The target is a peptidase from the Bacillaceae, possibly a single domain of a larger protein. Its binding site is built mostly from loops, which offer both hydrophobic side chains and exposed backbone groups.

Target sequence: MARKTSSEVTIVTYDFVTREEIAKKFLAFEFHNMPYRLYVPEGYDPSISYPLVLFLHGGGERGNDNQKQLLAYDGAVIWASPENQAKNPAFVLAPQARNQYNGGFGITRNTENMIDLARVFEFSNDLGKAYDILQKVTQEYNIDHNRLYSTGLSQGGYGTFHLNNAYPDLFAAMVPIAGGGNPETVHVLKDKPIWAFHAEDDAVIPVSQTRNAIEVIKKAGGNPLYTEYPAELGYNHGSWVPAYNNKDMIEWMFKQVKR

Starting minibinder, 87 residues: MKNFNLTEEQRQVFADFFGIPIEDLTDEDVEESFEIYAEYQRALGGDENISDEELFKKFYSMAQFPVAVKKARGEEGVKATIQDFLF

Backbone model:
């Protein structure tokens, strides 16, 4: 028992009961065979324009239960917490990618369910569906198109880079965590407000996947923010825990306004 | 060919990772998964010359993460392969 205390990995801040209580406040929908959850700010007034946070989950939350993307980690529910909603009333949109060979918001798998190293940075079909859902939601509610924010973890961290790379004028800011961006193309993000996060000791996705994207953006003349957690802190692949609890990041993101 | 000399603690972590009893864990289970892990890490990390010894330390560290995920989801004991947890 005592000799295994350093082997445990922290993947969440909120306990399951707390995540479940917040998640119950999300509405459940489906569009073009993709389920999604949507948090509508309490007391929504259609005469007021609200910001929106798009959250893209990781590879392990793929499926069709319309639940795991909210419950596995903090990355969707943190934005809908009472504390954060009191400070920044906002929509929170959390689509769920399919569990199939070409599913997911980032790195996809081939027809043999193996990661396809030749297509690591491919814009996936499911990411396109997430884009369609975002467009649908922003037309159904009074959402401020100059305050759309994108964030994601793991595969969703790749998806956050890929979505902004494909639509560089869409989001006011991006927060990719434990993911990566295509070093051949991310130069187009030089003027994008970015705060990226990764752990040095991430044993699932090498830290170079974020480092390389950030360096390309810097060389293109950009000023990206990047927080790298040192290995001594032991976050491993769970760097989204300290990232989503970083109050400076949350405040920074909601201050970003496109134009 | 590679001898990793697993401790009993390491064997338990890999057994938990695969979702099998420790008495069913074979050296081949660990070695086959390590080879897949190493291929992906060399490709994604950009260091083709990183040693197997250094990569095995990362592989062991990686194995602990899916164990924590299974625990958080109530999926302890669910059988899995390395492919279920890569990305």
């Amino acid at each position: 028992m005592a000799r295994k205390t350093s082997s445990e990995v922290t993947i969440v801040t909120y306990d399951f009961v707390t995540r479940e209580e917040i998640a119950k406040k999300f509405l459940a929908f489906e569009f073009h065979n993709m389920p999604y959850r949507l948090y509508v700010p309490e007391g929504y007034d259609p005469s007021i324009s609200y910001p929106l946070v798009l959250f893209l989950h990781g590879g392990g939350e793929r499926g069709n239960d319309n639940q795991k993307q909210l419950l596995a980690y903090d990355g969707a529910v943190i934005w809908a917490s009472p504390e954060n909603q009191a400070k920044n009333p906002a929509f929170v949109l959390a689509p769920q990618a399919r569990n199939q060979y070409n599913g997911g918001f980032g790195i996809t798998r081939n027809t043999e369910n193996m990661i396809d190293l030749a297509r690591v940075f491919e814009f996936s079909n499911d990411l396109g569906k997430a884009y369609d859902i975002l467009q649908k939601v922003t037309q159904e509610y009074n959402i401020d198109h100059n305050r759309l924010y994108s964030t994601g973890l793991s595969q969703g961290g790749y998806g956050t880079f890929h979505l902004n790379n494909a639509y560089p004028d869409l989001f006011a800011a991006m927060v990719p965590i434990a993911g990566g961006g295509n070093p051949e193309t991310v130069h187009v993000l030089k003027d994008k407000p970015i705060w990226a996060f990764h752990a040095e000791d991430d044993a699932v996705i090498p830290v170079s996947q974020t480092r390389n994207a950030i360096e390309v953006i810097k060389k293109a003349g950009g000023n990206p923010l990047y927080t790298e957690y040192p290995a001594e802190l032991g976050y491993n692949h769970g760097s989204w825990v300290p990232a989503y609890n970083n109050k400076d990041m949350i405040e920074w993101m909601f201050k970003q306004v496109k134009r | 060919m590679k001898n990793f000399n697993l401790t009993e603690e390491q064997r338990q972590v890999f057994a938990d990772f695969f979702g099998i009893p420790i008495e069913d864990l074979t050296d081949e289970d660990v070695e086959e998964s390590f080879e897949i892990y190493a291929e992906y890490q060399r490709a994604l990390g950009g260091d083709e010359n990183i040693s197997d010894e250094e990569l095995f330390k990362k592989f062991y560290s990686m194995a602990q993460f899916p164990v924590a995920v299974k625990k958080a989801r109530g999926e302890e004991g669910v059988k899995a392969t390395i492919q279920d947890f890569l990305f």

The starting binder met this site with its second helix, its third helix and its C-terminal loop. Each mutant was compared with the current lead, the best design up to that point. All structures and changes in binding were predicted by computer, and none was measured in an experiment.

## Mutant 1: D16N

D16, in the binder's first helix, had no lasting contact with the target. Removing its charge was predicted to be neutral, and the lead stayed. N16 was just as uninvolved. Elsewhere, binder Y40 gained a hydrogen bond to the backbone of target I115 and binder R73 touched target G60, without evident benefit.

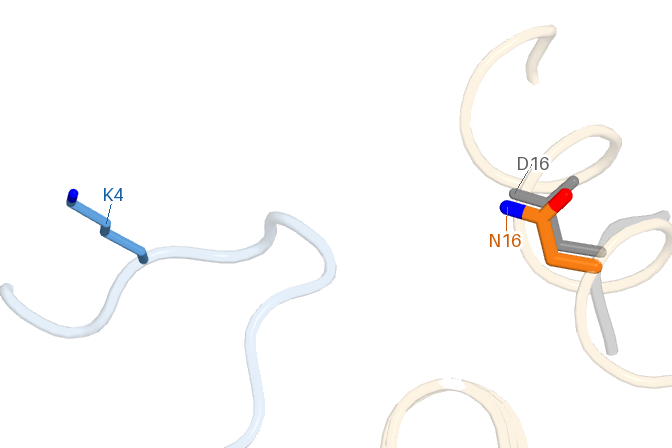
D16N near target K4, with the old side chain in gray, the new one in orange and target residues in blue. Throughout, dashed lines are the polar contacts of just the one model drawn; some don't hold up in repeat predictions, and the text doesn't count them.

## Mutant 2: L44H

L44, in helix 2, nestled among target L117, V120, P206 and Q209, while its backbone hydrogen-bonded to S208 and Q209. With histidine there, the modelled interface deteriorated. The backbone bonds survived, but the side-chain packing vanished, as did binder Q41's bond to target V204. A polar ring probably suits this largely greasy patch poorly.

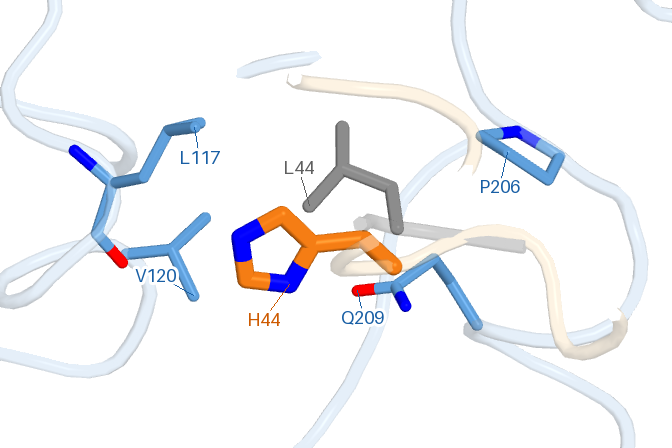
L44H with target L117, V120, P206 and Q209.

## Mutant 3: F85L

F85, in the binder's terminal loop, only grazed target V204. The leucine mutant scored level with the lead and was set aside. L85 made no persistent contact, suggesting that the ring had contributed little.

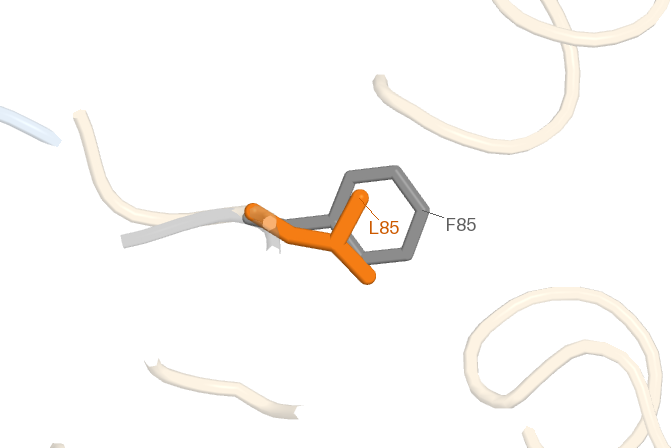
F85L, with no target residue close enough to be drawn.

## Mutant 4: L86M

Next along the loop, L86 rested against target I115. The predicted effect of methionine was negligible. M86 brushed target R109, I115 and V204, apparently trading a firmer contact for light ones of similar worth.

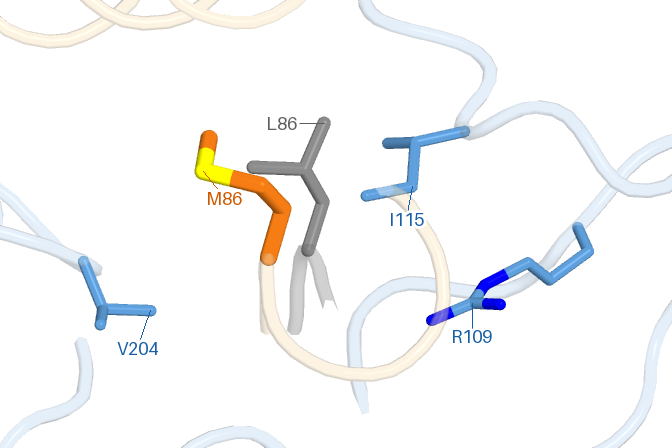
L86M with target R109, I115 and V204.

## Mutant 5: Y37F

Y37, in helix 2, lay against target A203 and hydrogen-bonded to its backbone. Changing it to phenylalanine was predicted to be deleterious. F37 lost the bond and scarcely reached A203. As the two residues differ only by a hydroxyl, that group likely anchored the ring to the loop.

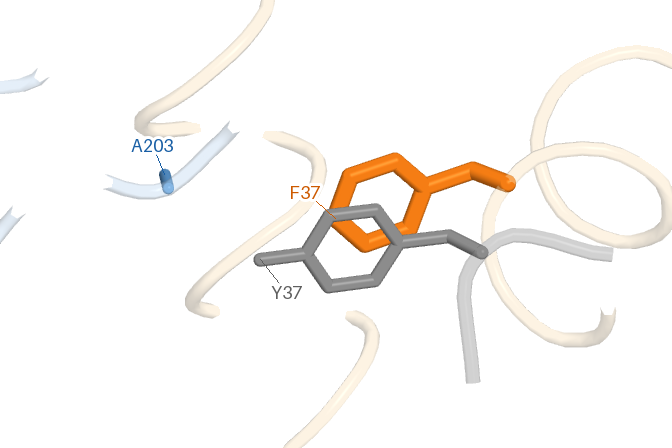
Y37F beside target A203.

## Mutant 6: F65W

F65, in helix 3, sat among target V9, I11, H237 and W240. The tryptophan mutant scored above the starting design and became the current lead. W65 kept those neighbours and added G238, so the larger ring may have covered this surface more fully.

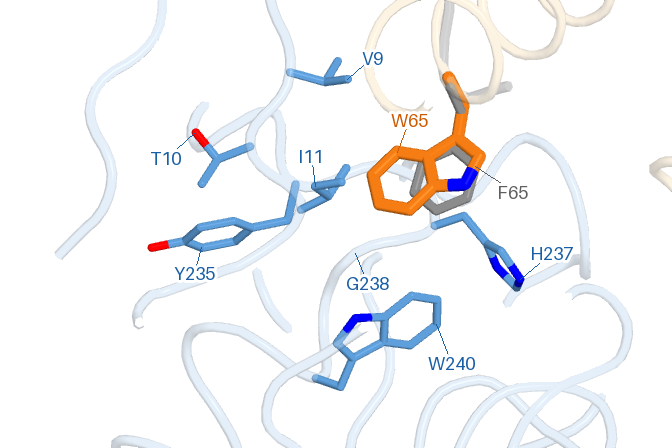
F65W with target V9, I11, H237, G238, W240 and their neighbours.

## Mutant 7: Q41W

In the current lead, helix 2's Q41 hydrogen-bonded to the backbone of target A203 and V204 and leaned on P206. Tryptophan was predicted to be beneficial, and was carried forward alongside W65. W41 gave up those bonds and lay against A203 and P206. Burying these small nonpolar residues under a broad ring plausibly outweighed the loss.

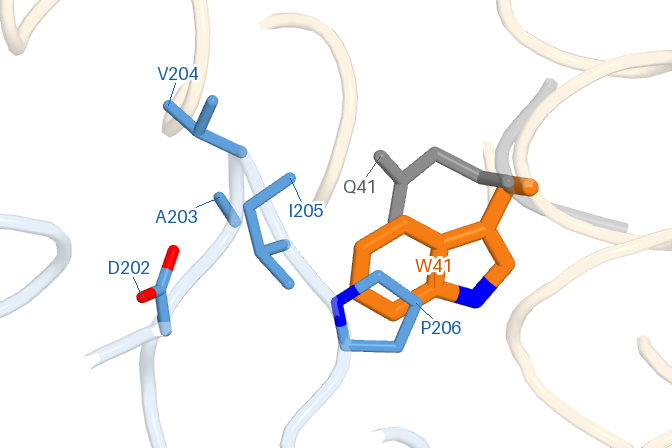
Q41W along the target loop from D202 to P206.

## Mutant 8: W41L and W65Y

Binder W41 covered target A203 and P206, while W65 now touched V9, I11, V204, N236, H237, G238 and W240. Replacing both had a strongly negative predicted effect, so the tryptophans stayed.

L41 retained only P206. Y65 hydrogen-bonded to target Y73 and the H237 backbone but lost V204, N236 and G238, and binder M62 also left V204. Reduced packing may explain the drop, though neither mutation can be blamed individually.

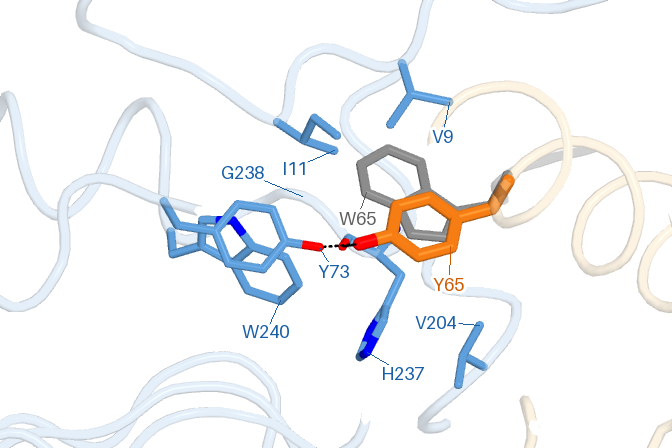
W65Y with target V9, I11, Y73, V204, H237, G238 and W240.

## Mutant 9: F85M

Binder F85 still sat at the fringe of target V204. With methionine, the modelled interface was essentially unchanged, and the lead held. M85 skimmed V204 too, and a new salt bridge between binder D84 and target R109 brought no clear gain. As with leucine, position 85 seemed too peripheral to matter much.

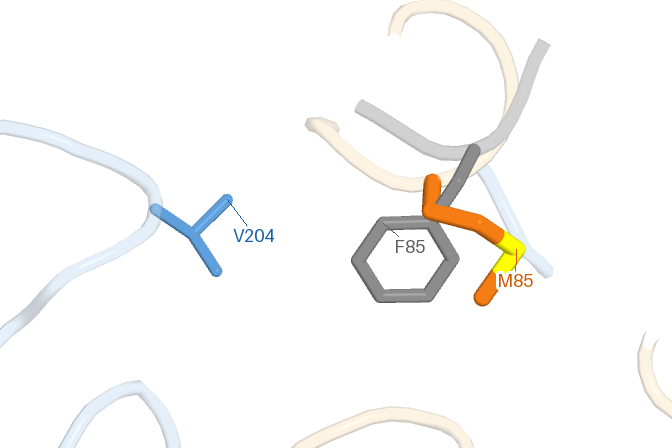
F85M beside target V204.

## Mutant 10: W65F

This mutation restored the original residue where W65 spanned target V9, I11, V204, N236 to G238 and W240. It was predicted to be neutral, and W65 was retained. F65 lost V204 and N236 but held the rest, including G238. Tryptophan's earlier advantage therefore did not reappear with W41 present, and may depend on the surrounding design.

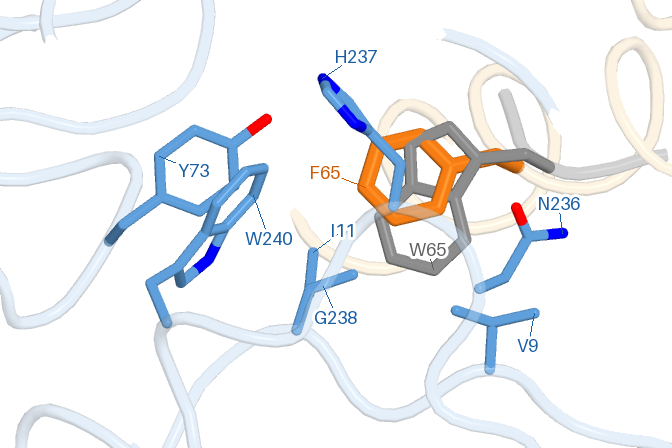
W65F with target V9, I11, Y73, N236, H237, G238 and W240.

## Mutant 11: Y37M

Binder Y37 still hydrogen-bonded to the backbone of target A203. The methionine mutant scored far below the current lead. M37 made only glancing contact with A203. Binder Y40 and S61 also lost their bonds to target V204 and N236, and new contacts, including one from W41 to the target D202 backbone, did not compensate. Both replacements for Y37 lacked its hydroxyl, again pointing to that bond as an anchor.

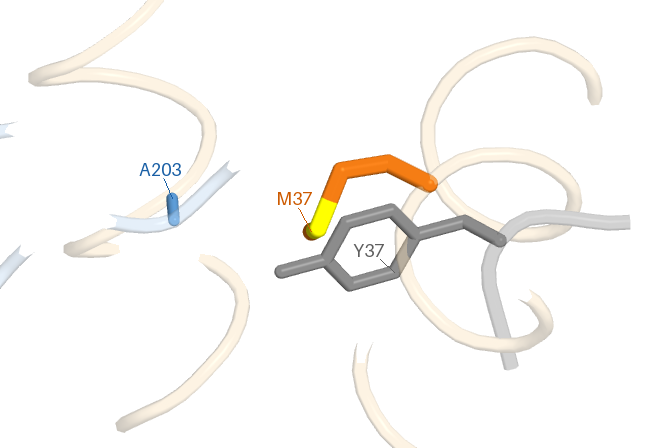
Y37M beside target A203.

## Mutant 12: W41F

Here phenylalanine replaced the binder tryptophan lying over target A203 and P206. The mutant scored about the same as the lead, which kept W41. F41 touched only P206, and binder D84 again paired with target R109. An aromatic ring against the proline may supply most of what this position offers.

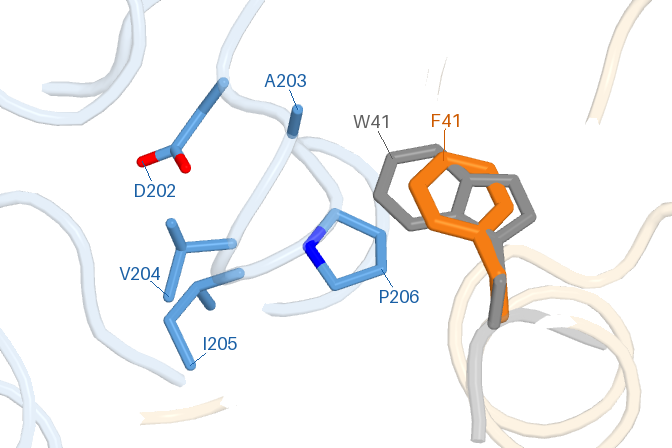
W41F along the target loop from D202 to P206.

## Mutant 13: V69F

V69, in helix 3, rested on target I11. The predicted effect of phenylalanine was negative. F69 found no stable partner, binder W65 and A68 lost target V9, and the backbone of binder S61 lost its bond to target N236. The ring was probably too bulky to let the helix sit as before.

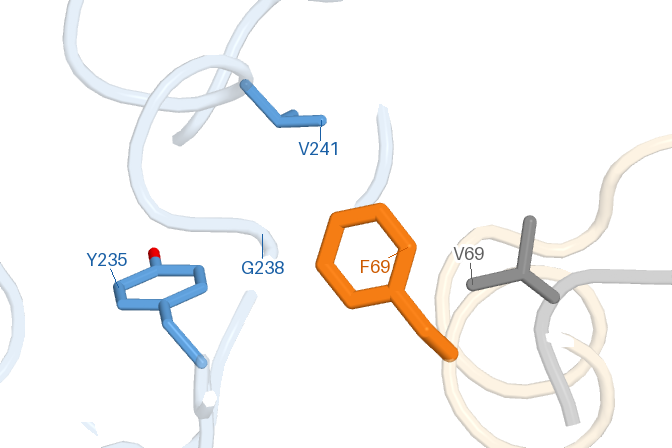
V69F with target Y235, G238 and V241, the old binder overlaid on the new pose.

## Mutant 14: L44T and G45L

Binder L44 contacted target V120, P206 and Q209, with backbone bonds to S208 and Q209, and G45's backbone also bonded to S208. When both were mutated, the modelled interface deteriorated sharply.

T44 and L45 each touched only P206, those backbone bonds disappeared, and binder A43 lost target L117. Threonine may underfill the patch, or leucine may crowd the close approach that glycine allowed. This mutant cannot separate the two.

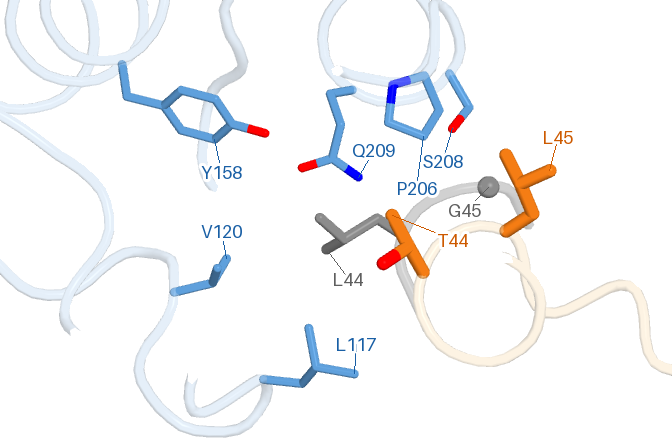
L44T and G45L with target L117, V120, Y158, P206, S208 and Q209.

## Mutant 15: A43V and Q83Y

A43, in helix 2, touched target L117. Q83, in the binder's terminal loop, lay on target M114 and hydrogen-bonded through its backbone to R109. The pair of mutations was predicted to be beneficial, and both entered the current lead.

V43 stayed on L117, while Y83 kept the old contacts and added I115. Extra hydrophobic coverage is a plausible reason, but neither mutation was tested alone.

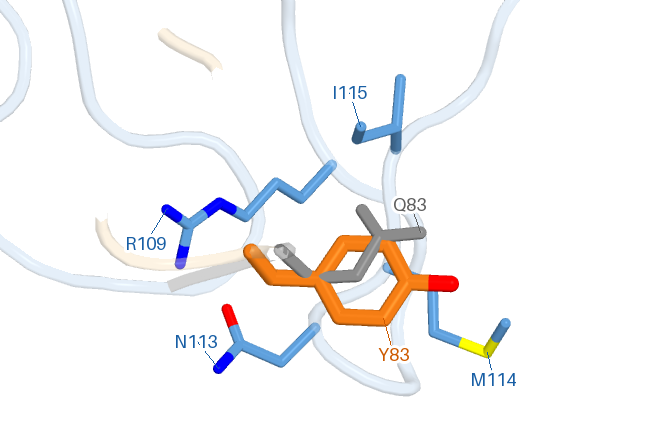
Q83Y with target R109, N113, M114 and I115.

## Mutant 16: S61A

S61, in helix 3, hydrogen-bonded to target N236 through both side chain and backbone. Alanine made no appreciable predicted difference and was not adopted. A61 preserved the backbone bond, suggesting that the serine hydroxyl was dispensable.

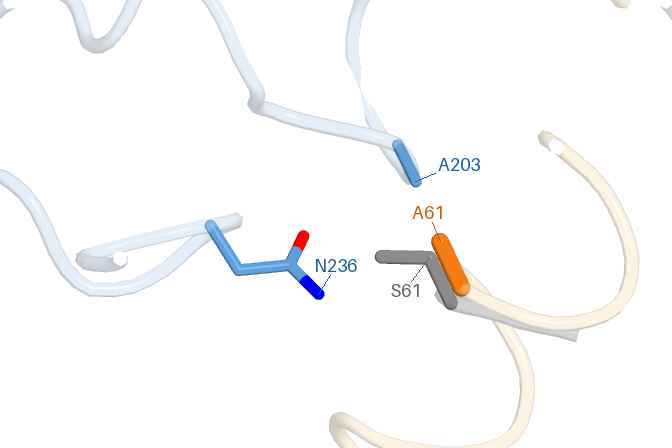
S61A with target A203 and N236.

## Mutant 17: Y40F and R73E

Y40, in helix 2, lay against target I115 and V204 and hydrogen-bonded to the V204 backbone. Binder R73, in helix 3, only brushed target A72 and Y73. Mutating both was predicted to be strongly deleterious.

The binder shifted on the target, leaving F40 with only I115 and E73 with no regular partner. Binder Y83 lost target R109 and I115, and binder A72 lost target I11. The missing hydroxyl, the charge reversal or both could be responsible.

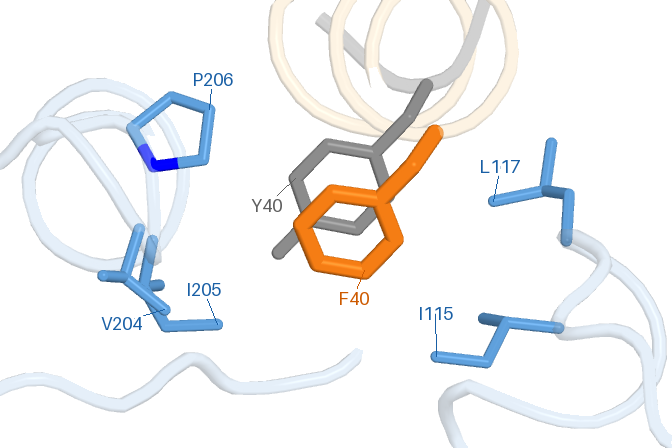
Y40F with target I115, L117, V204, I205 and P206.

## What this target wants

The best design was mutant 15, carrying Q41W, A43V, F65W and Q83Y. It scored far above the start, with a confidently predicted interface.

Final sequence: MKNFNLTEEQRQVFADFFGIPIEDLTDEDVEESFEIYAEYWRVLGGDENISDEELFKKFYSMAQWPVAVKKARGEEGVKATIYDFLF

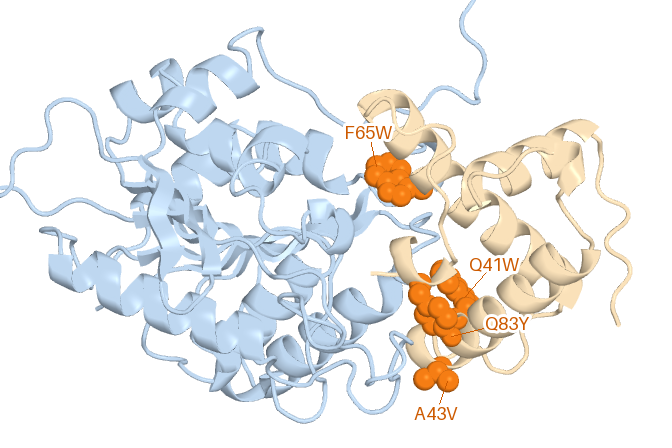
The final complex, with the target in pale blue, the binder in pale orange and side chains that differ from the start as orange spheres.

On helix 2, the predictions favor tyrosine at 37, bonded to the target A203 backbone, and tryptophan or phenylalanine at 41, over target P206. They also favor leucine at 44, against target V120 and P206. Y40 and G45 look worth keeping for their bonds to target V204 and S208, although each was changed only as part of a pair.

On helix 3, the predictions favor tryptophan or phenylalanine at 65, between target I11, H237 and W240, with compact valine at 69. Binder V43 and Y83 were favored together, along the target's hydrophobic M114 to L117 stretch. Binder positions 16, 61, 85 and 86 tolerated the substitutions tried.

The predictions argue against removing the hydroxyl at binder position 37, placing polar residues at 44, putting a bulky ring at 69, or exchanging both aromatic anchors at 41 and 65 for leucine and tyrosine.